User: The target is archaeal S-adenosylmethionine decarboxylase proenzyme: MKIEVGIQVISEICGCNPDIISKKEVLGPLLDKIVEEVGLTVLTHRHHQFKPGGVTSFYMLAESHLALHTWPEYGYCALDIFTCGDRNKALEASRRISKVLEAEDVKERVISRGVEEFEQKIKIKKAVTAFH

The starting minibinder is: GKMTKEEVIKAVEEAIEELKKYSPEDAEIVKKMLDLLKEAKFDEALRLYWKHVELAGKYVNVMLLIMLAFVVLEEEDEKEEAKKAS

Structure prediction before any mutation:
């Protein structure tokens, strides 16, 4: 019997190009392309624009997620990827994102995760799957 | 189908009640995130999310509902702002 092991990739991405991370019209298509090319299945997503600059991007993936927030004023981005069973795609997405952002330095943490028993009562799978 | 604003809020509230039985401290953080989203304080809600980003891996389903709430509520807020501009 396989034991399902999830991971969370948390990255602090420093020295990013402010011109890339300020506007969703620039950043959004770059992220969309990476997520597609890595082979992540997107159920829904949103790029949210902050004033005067900064973007938060959420991707709800099949039983996983990818979230990025940018602070152009600091050249800084925070990345959060959770995946169940496909860690290579998560790590590849993280590497491609840092490259596209032209990061000078990245601090990455990879954390092993399990699903808590009480979360089995939470019916997120039905709600998220409805976007398929 | 697609969740309404009311449906996603109810789903997050129910998830918070389950989380509260497990960790009252973490449930309070998630409740504050939801409260900020309900008040259309999206920047503040996201800052709180990133302050506690480890929760997104610790309570995957709870925090996916928070992300869904952000998507639904922010999209609804944009529609309401567009109506005021027209």

Model: The structures and binding effects here are all computed, not measured, and may be mistaken.

User: Binder Glu54 touches target Ile10, Arg109 and Arg113, while Glu74 pairs with target Arg46 and His48. Does Glu54Arg/Glu74Asn make this a weaker binder?

Model: No, predicted binding is about unchanged, so the starting design stays the baseline. Arg54 finds no steady partner, and Asn74 hydrogen-bonds to Arg46. New contacts from binder Arg47 and Trp50 may offset the lost salt bridges.

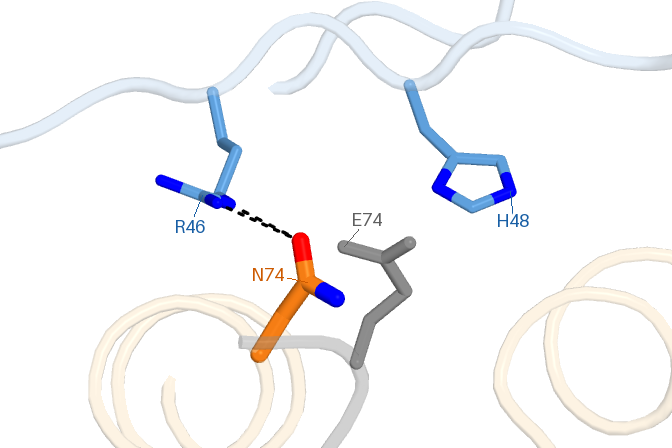
Glu74Asn near target Arg46 and His48, with the old side chain gray, the new one orange and target residues blue. Here and below, any dashes link polar atoms that lie close in one sampled model; the text counts only contacts that most of the models share.

User: Comment on whether Glu54Phe, replacing the salt-bridge partner of target Arg109, favours or disfavours binding.

Model: It is predicted to do neither. Phe54 keeps only the packing against target Ile10, suggesting that this salt bridge is dispensable.

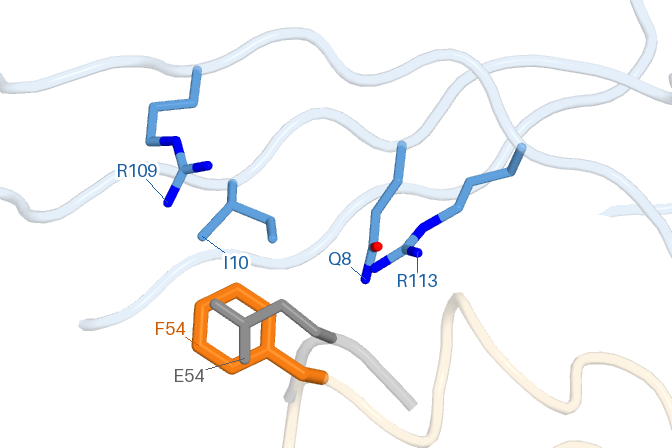
Glu54Phe with target Gln8, Ile10, Arg109 and Arg113.

User: Binder Met67 lies against target Phe58 and His65. Would Met67His be preferred over the baseline?

Model: No, neither is expected to bind better. Histidine covers the same residues, so its ring seems an adequate stand-in for the flexible chain.

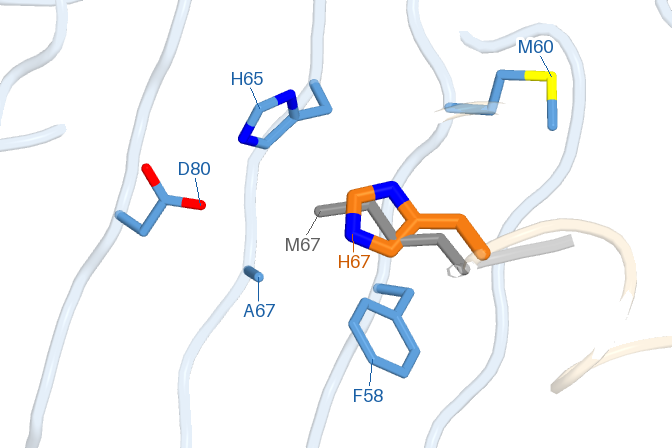
Met67His with target Phe58, His65 and their neighbours.

User: Binder Glu75 only grazes target Arg46. What happens to affinity with Glu75Gln?

Model: Predicted affinity holds steady. Gln75 rests against Arg46, and the missing charge probably mattered little at this peripheral spot.

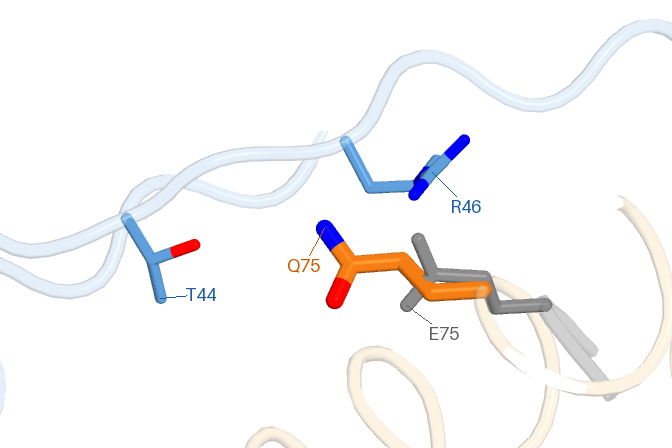
Glu75Gln with target Thr44 and Arg46.

User: Binder Leu64, in helix 5, contacts target His65 and Ile124. Would you keep Leu64Asn or drop it?

Model: Keep it; predicted binding improves greatly, making this the new baseline. Asn64 still touches Ile124 and now hydrogen-bonds to His65. A compact amide likely satisfies the polar imidazole in a way leucine cannot.

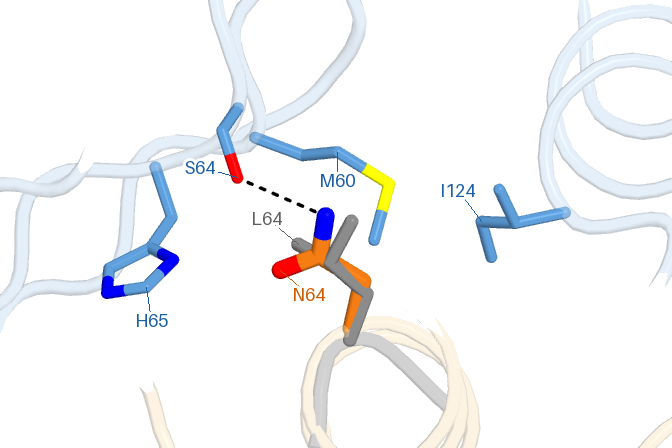
Leu64Asn with target Met60, Ser64, His65 and Ile124.

User: Binder Glu74 forms a salt bridge with target Arg46 and a hydrogen bond with His48. Is binding enhanced by Glu74Gln?

Model: No, it is greatly diminished in the prediction. Gln74 keeps His48 and reaches target Phe50, but leaves Arg46. The whole binder shifts, and its Asp43 loses target His48 and Phe50. Since the earlier mutant containing Asn74 held Arg46 and fared no worse, losing that contact and the pose may matter more than charge alone.

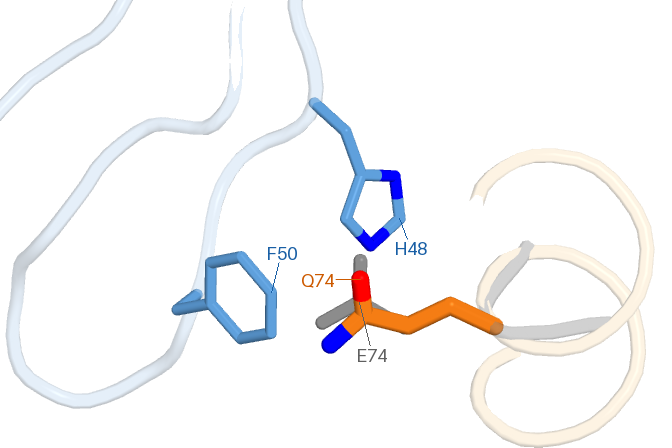
Glu74Gln with target His48 and Phe50, the old binder laid onto the new pose.

User: Binder Arg47 touches target Phe50 and Trp71, and Phe70 touches target Arg46 and His48. Does Arg47His/Phe70Trp weaken binding?

Model: No, it is predicted to strengthen it, and this mutant becomes the baseline. His47 retains only Phe50, while Trp70 adds target Phe58 to its partners. The broader indole plausibly covers these strands better, though this pair alone cannot show which substitution helps.

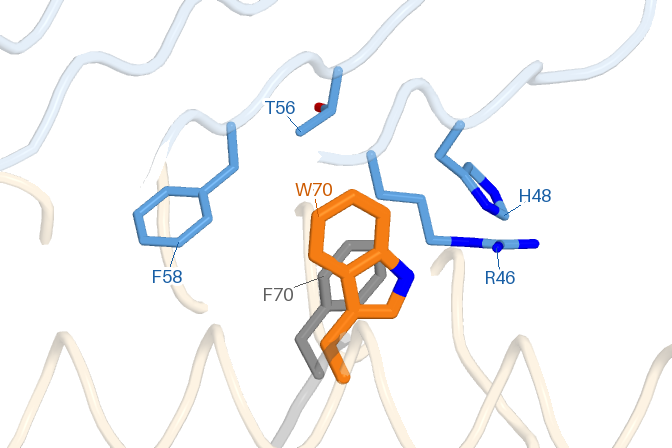
Phe70Trp with target Arg46, His48, Thr56 and Phe58.

User: Binder Gly57 sits loosely near target Gln8, Phe82 and Arg113. Val60 touches target Phe82 and bonds through its backbone to Glu119. Does Gly57Pro/Val60Ser favour or disfavour binding?

Model: It disfavours binding in the model. Pro57 meets target Ile111, both new residues bond to Arg113, and Ser60 keeps Phe82. However, the Glu119 bond disappears, and binder helix 1 loses contacts with target Glu116 and Ile122. Either substitution could be responsible.

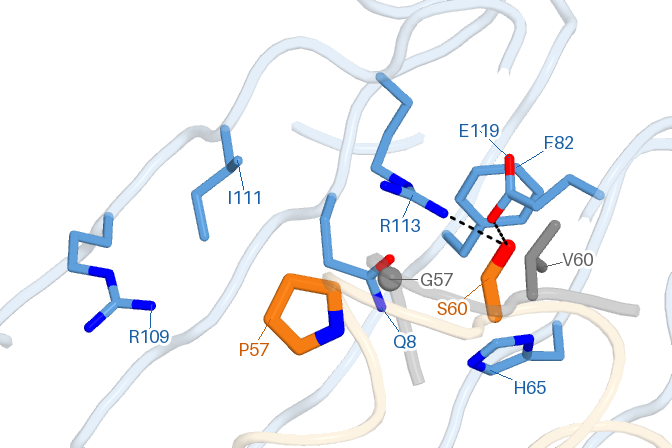
Gly57Pro/Val60Ser among target Gln8, Phe82, Ile111, Arg113 and Glu119.

User: Would Gly57Thr alone, at that same lightly engaged spot, be preferred over the baseline?

Model: No, the baseline is predicted to bind better. Thr57 touches target Gln8 and makes a backbone bond to Arg113, but binder Tyr49 and Val53 lose their hydrogen bonds to target Asp80 and Gln8. Glycine's small size may let helix 4 sit close.

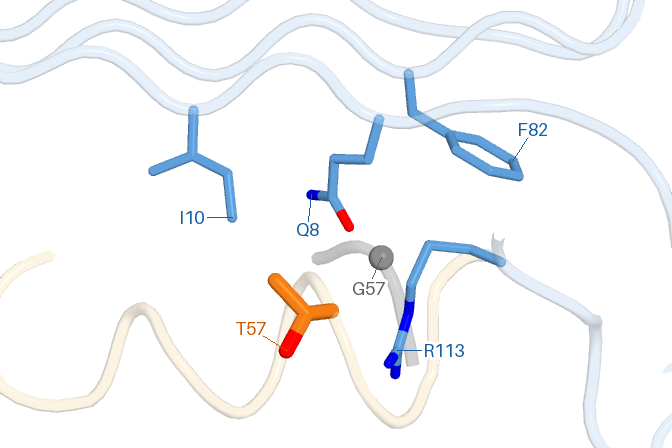
Gly57Thr with target Gln8, Ile10, Phe82 and Arg113.

User: Binder Trp70 spans target Arg46, His48 and Phe58. What happens to affinity with Trp70Phe?

Model: Predicted affinity falls. The smaller ring no longer reaches Phe58. With binder His47 still present, this reversal isolates a benefit from tryptophan, probably its wider coverage.

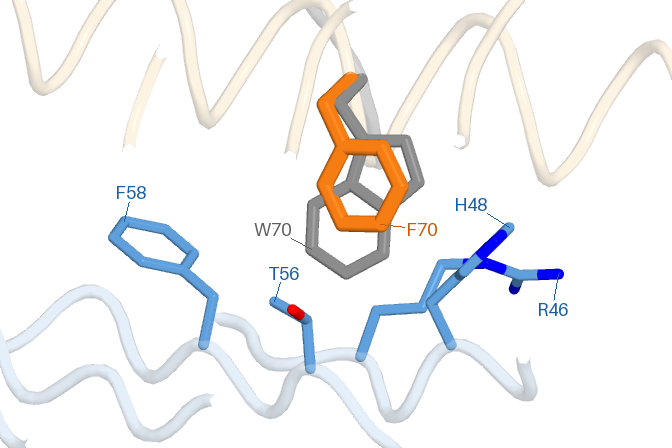
Trp70Phe with target Arg46, His48, Thr56 and Phe58.

User: In the baseline, binder Asn64 touches target Met60 and hydrogen-bonds to His65 and the Ser64 backbone. Would you keep Asn64Tyr or drop it?

Model: Drop it; predicted binding suffers. Tyr64 contacts target Met60, Glu63, Ile124 and Val128 and bonds to the Leu61 backbone, but gives up both original hydrogen bonds. As with leucine, packing apparently cannot replace a well-placed amide.

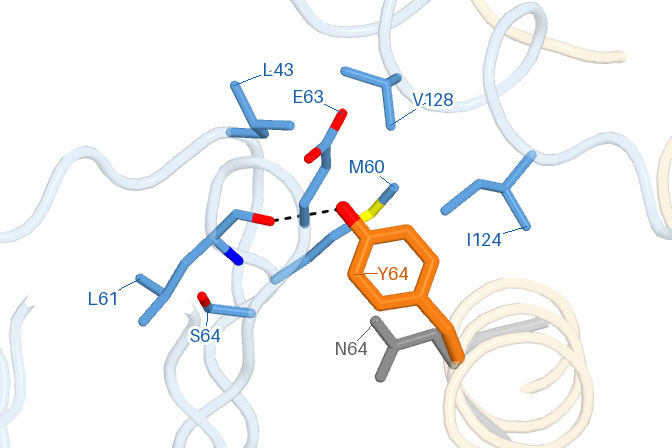
Asn64Tyr with target Met60, Leu61, Glu63, Ser64, Ile124 and Val128.

User: Binder Glu18, in helix 1, leans on target Ile122. Is binding enhanced by Glu18Trp?

Model: No, the prediction has it diminished. Trp18 trades Ile122 for target Phe118 and Lys121. An acid may suit the nearby lysine better, but the contacts give no clear explanation.

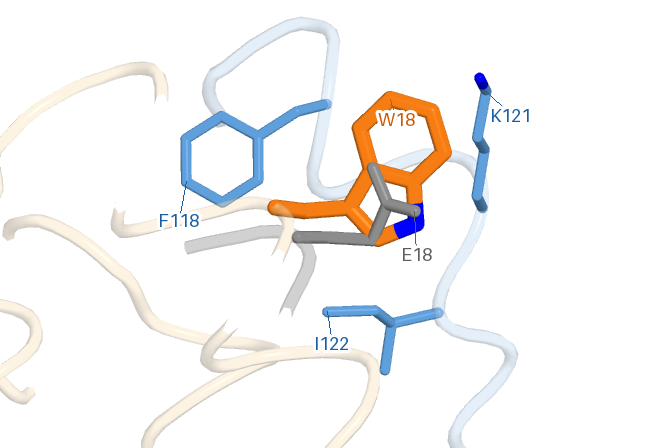
Glu18Trp with target Phe118, Lys121 and Ile122.

User: Binder Asp43 touches target Phe50 and hydrogen-bonds to His48, while Glu74 holds target Arg46 and His48. Does Asp43Trp/Glu74Asn make a weaker binder?

Model: Yes, weaker as modelled. Trp43 spreads over target Phe50, His69 and Trp71, while Asn74 leaves Arg46 and only brushes His48. Losing both hydrogen bonds to His48 is a plausible cause, though the blame cannot be divided.

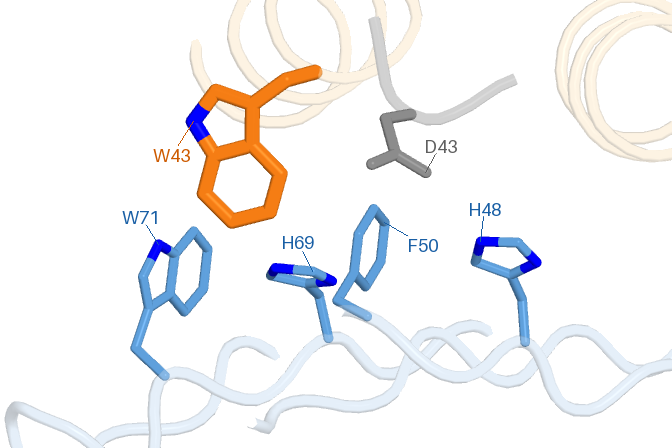
Asp43Trp with target His48, Phe50, His69 and Trp71.

User: Binder Leu19 contacts target Phe118, and Val71 contacts target Arg46. Comment on whether Leu19Met/Val71Gln favours or disfavours binding.

Model: It does neither, by prediction. Met19 preserves the hydrophobic contact. Gln71 keeps Arg46, touches target His45 and hydrogen-bonds to Thr44. That bond may merely replace one with water.

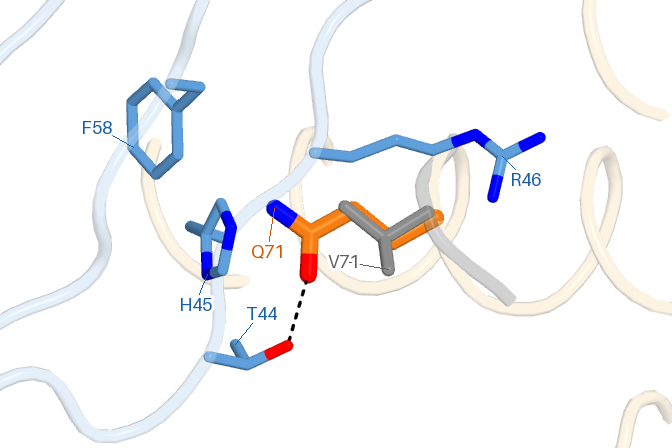
Val71Gln with target Thr44, His45, Arg46 and Phe58.

User: Binder Ala45 has no steady partner, and Asn61 hydrogen-bonds to target Glu119. Would Ala45Phe/Asn61Arg be preferred over the baseline?

Model: No, their predicted binding is about equal. Phe45 also finds no partner. Arg61 keeps the Glu119 bonds, touches target Val115 and Ile122, and forms a salt bridge with Glu63. The cost of immobilising a long side chain may cancel those gains.

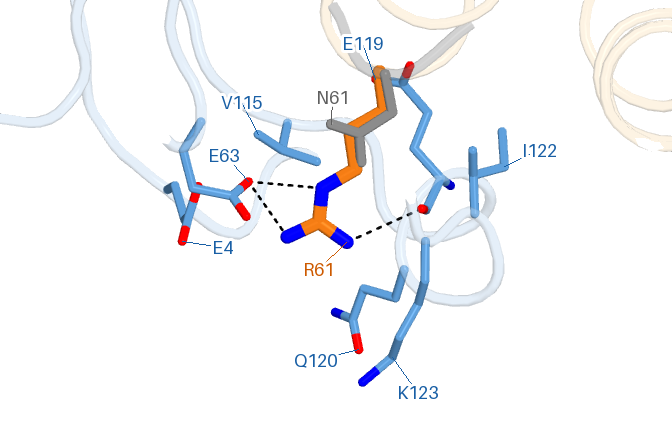
Asn61Arg with target Glu63, Val115, Glu119 and Ile122.

User: Binder Asp43 hydrogen-bonds to target His48, and Glu78 forms a salt bridge with target Arg46. What happens to affinity with Asp43Ala/Glu78Thr?

Model: Computed affinity falls. Ala43 only touches target Phe50, and Thr78 scarcely reaches Arg46. Each removes an acid from this patch, and either loss could explain the decline.

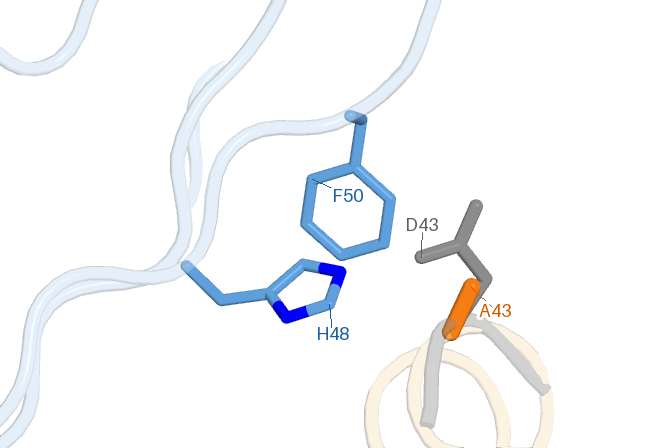
Asp43Ala with target His48 and Phe50.

User: Binder Glu14 makes no lasting contact with the target. Would you keep Glu14Gly or drop it?

Model: Either way; predicted binding hardly shifts, so the baseline stands. Gly14 makes no contact either. Glycine can destabilise helices, but no cost shows here.

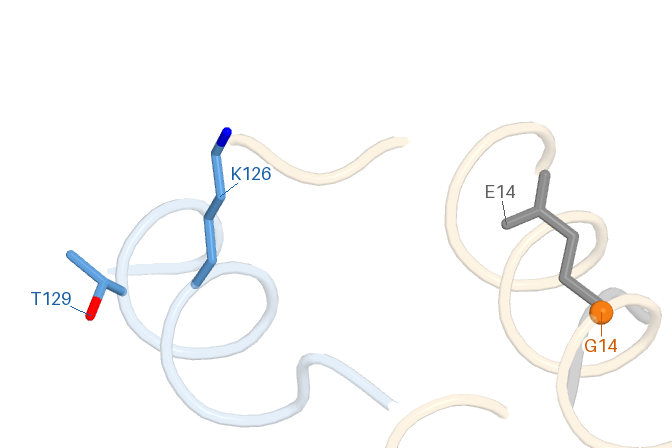
Glu14Gly with target Lys126 and Thr129.

User: Binder Asp43 engages target His48 and Phe50, and Glu54 makes a backbone bond to target Arg113. Is binding enhanced by Asp43Val/Glu54Lys?

Model: No, predicted binding is greatly diminished. Val43 keeps Phe50 but loses His48. Lys54 keeps Arg113 and touches target Ile111, but brings positive charge close to Arg109. Repulsion may compound the lost hydrogen bond, although an earlier mutant tolerated Arg54, which stayed clear of the target.

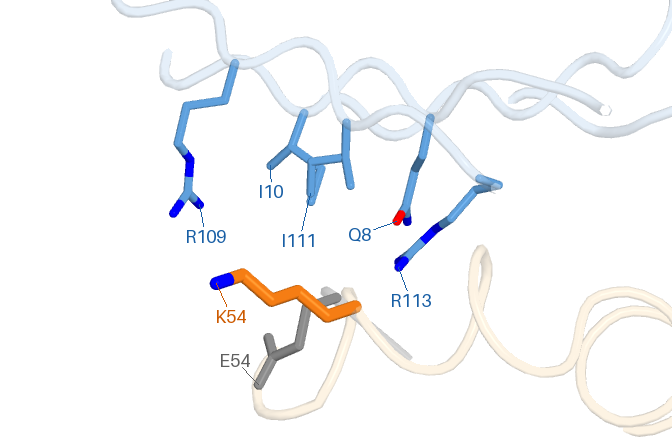
Glu54Lys with target Ile10, Arg109, Ile111 and Arg113.

User: Which design is best overall?

Model: The Arg47His/Leu64Asn/Phe70Trp mutant, which has a confidently modelled interface and is predicted to bind far better than the starting design: GKMTKEEVIKAVEEAIEELKKYSPEDAEIVKKMLDLLKEAKFDEALHLYWKHVELAGKYVNVMNLIMLAWVVLEEEDEKEEAKKAS

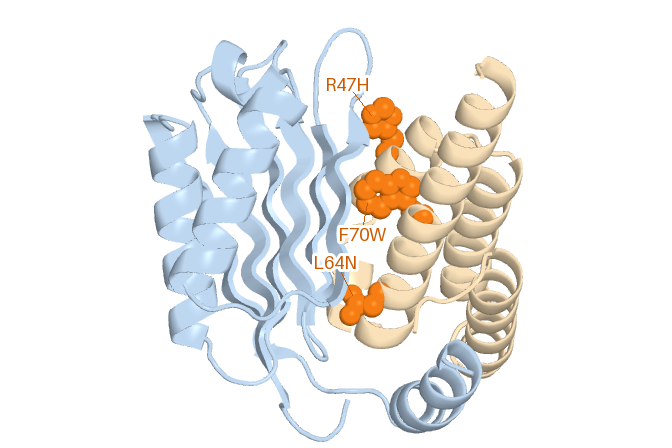
The final complex, with the target pale blue, the binder pale orange and the changed side chains as orange spheres.

User: What does this target want from a binder?

Model: The predictions most clearly favour a compact amide at binder position 64, bonding to target His65 and the Ser64 backbone, and tryptophan at 70, covering target Arg46, His48 and Phe58. They also support acids around target Arg46 and His48: Glu74 and, less certainly, Asp43 and Glu78. Every mutant replacing Asp43 fares worse, but each carries another substitution.

Binder Trp50 on the target's strands, Tyr49 at target Asp80, Tyr22 at target Glu116 and Phe118, and backbone bonds from positions 60 to 62 to target Glu119 also carry the modelled interface, though these are largely untested. Positions 14, 19, 45, 61, 67, 71 and 75 tolerate the substitutions tried.

The predictions favour keeping glycine at 57 and avoiding tryptophan at 18, leucine or tyrosine at 64, glutamine at 74 and probably positive charge close to target Arg109. Extra contacts seem to help little when they displace well-placed hydrogen bonds.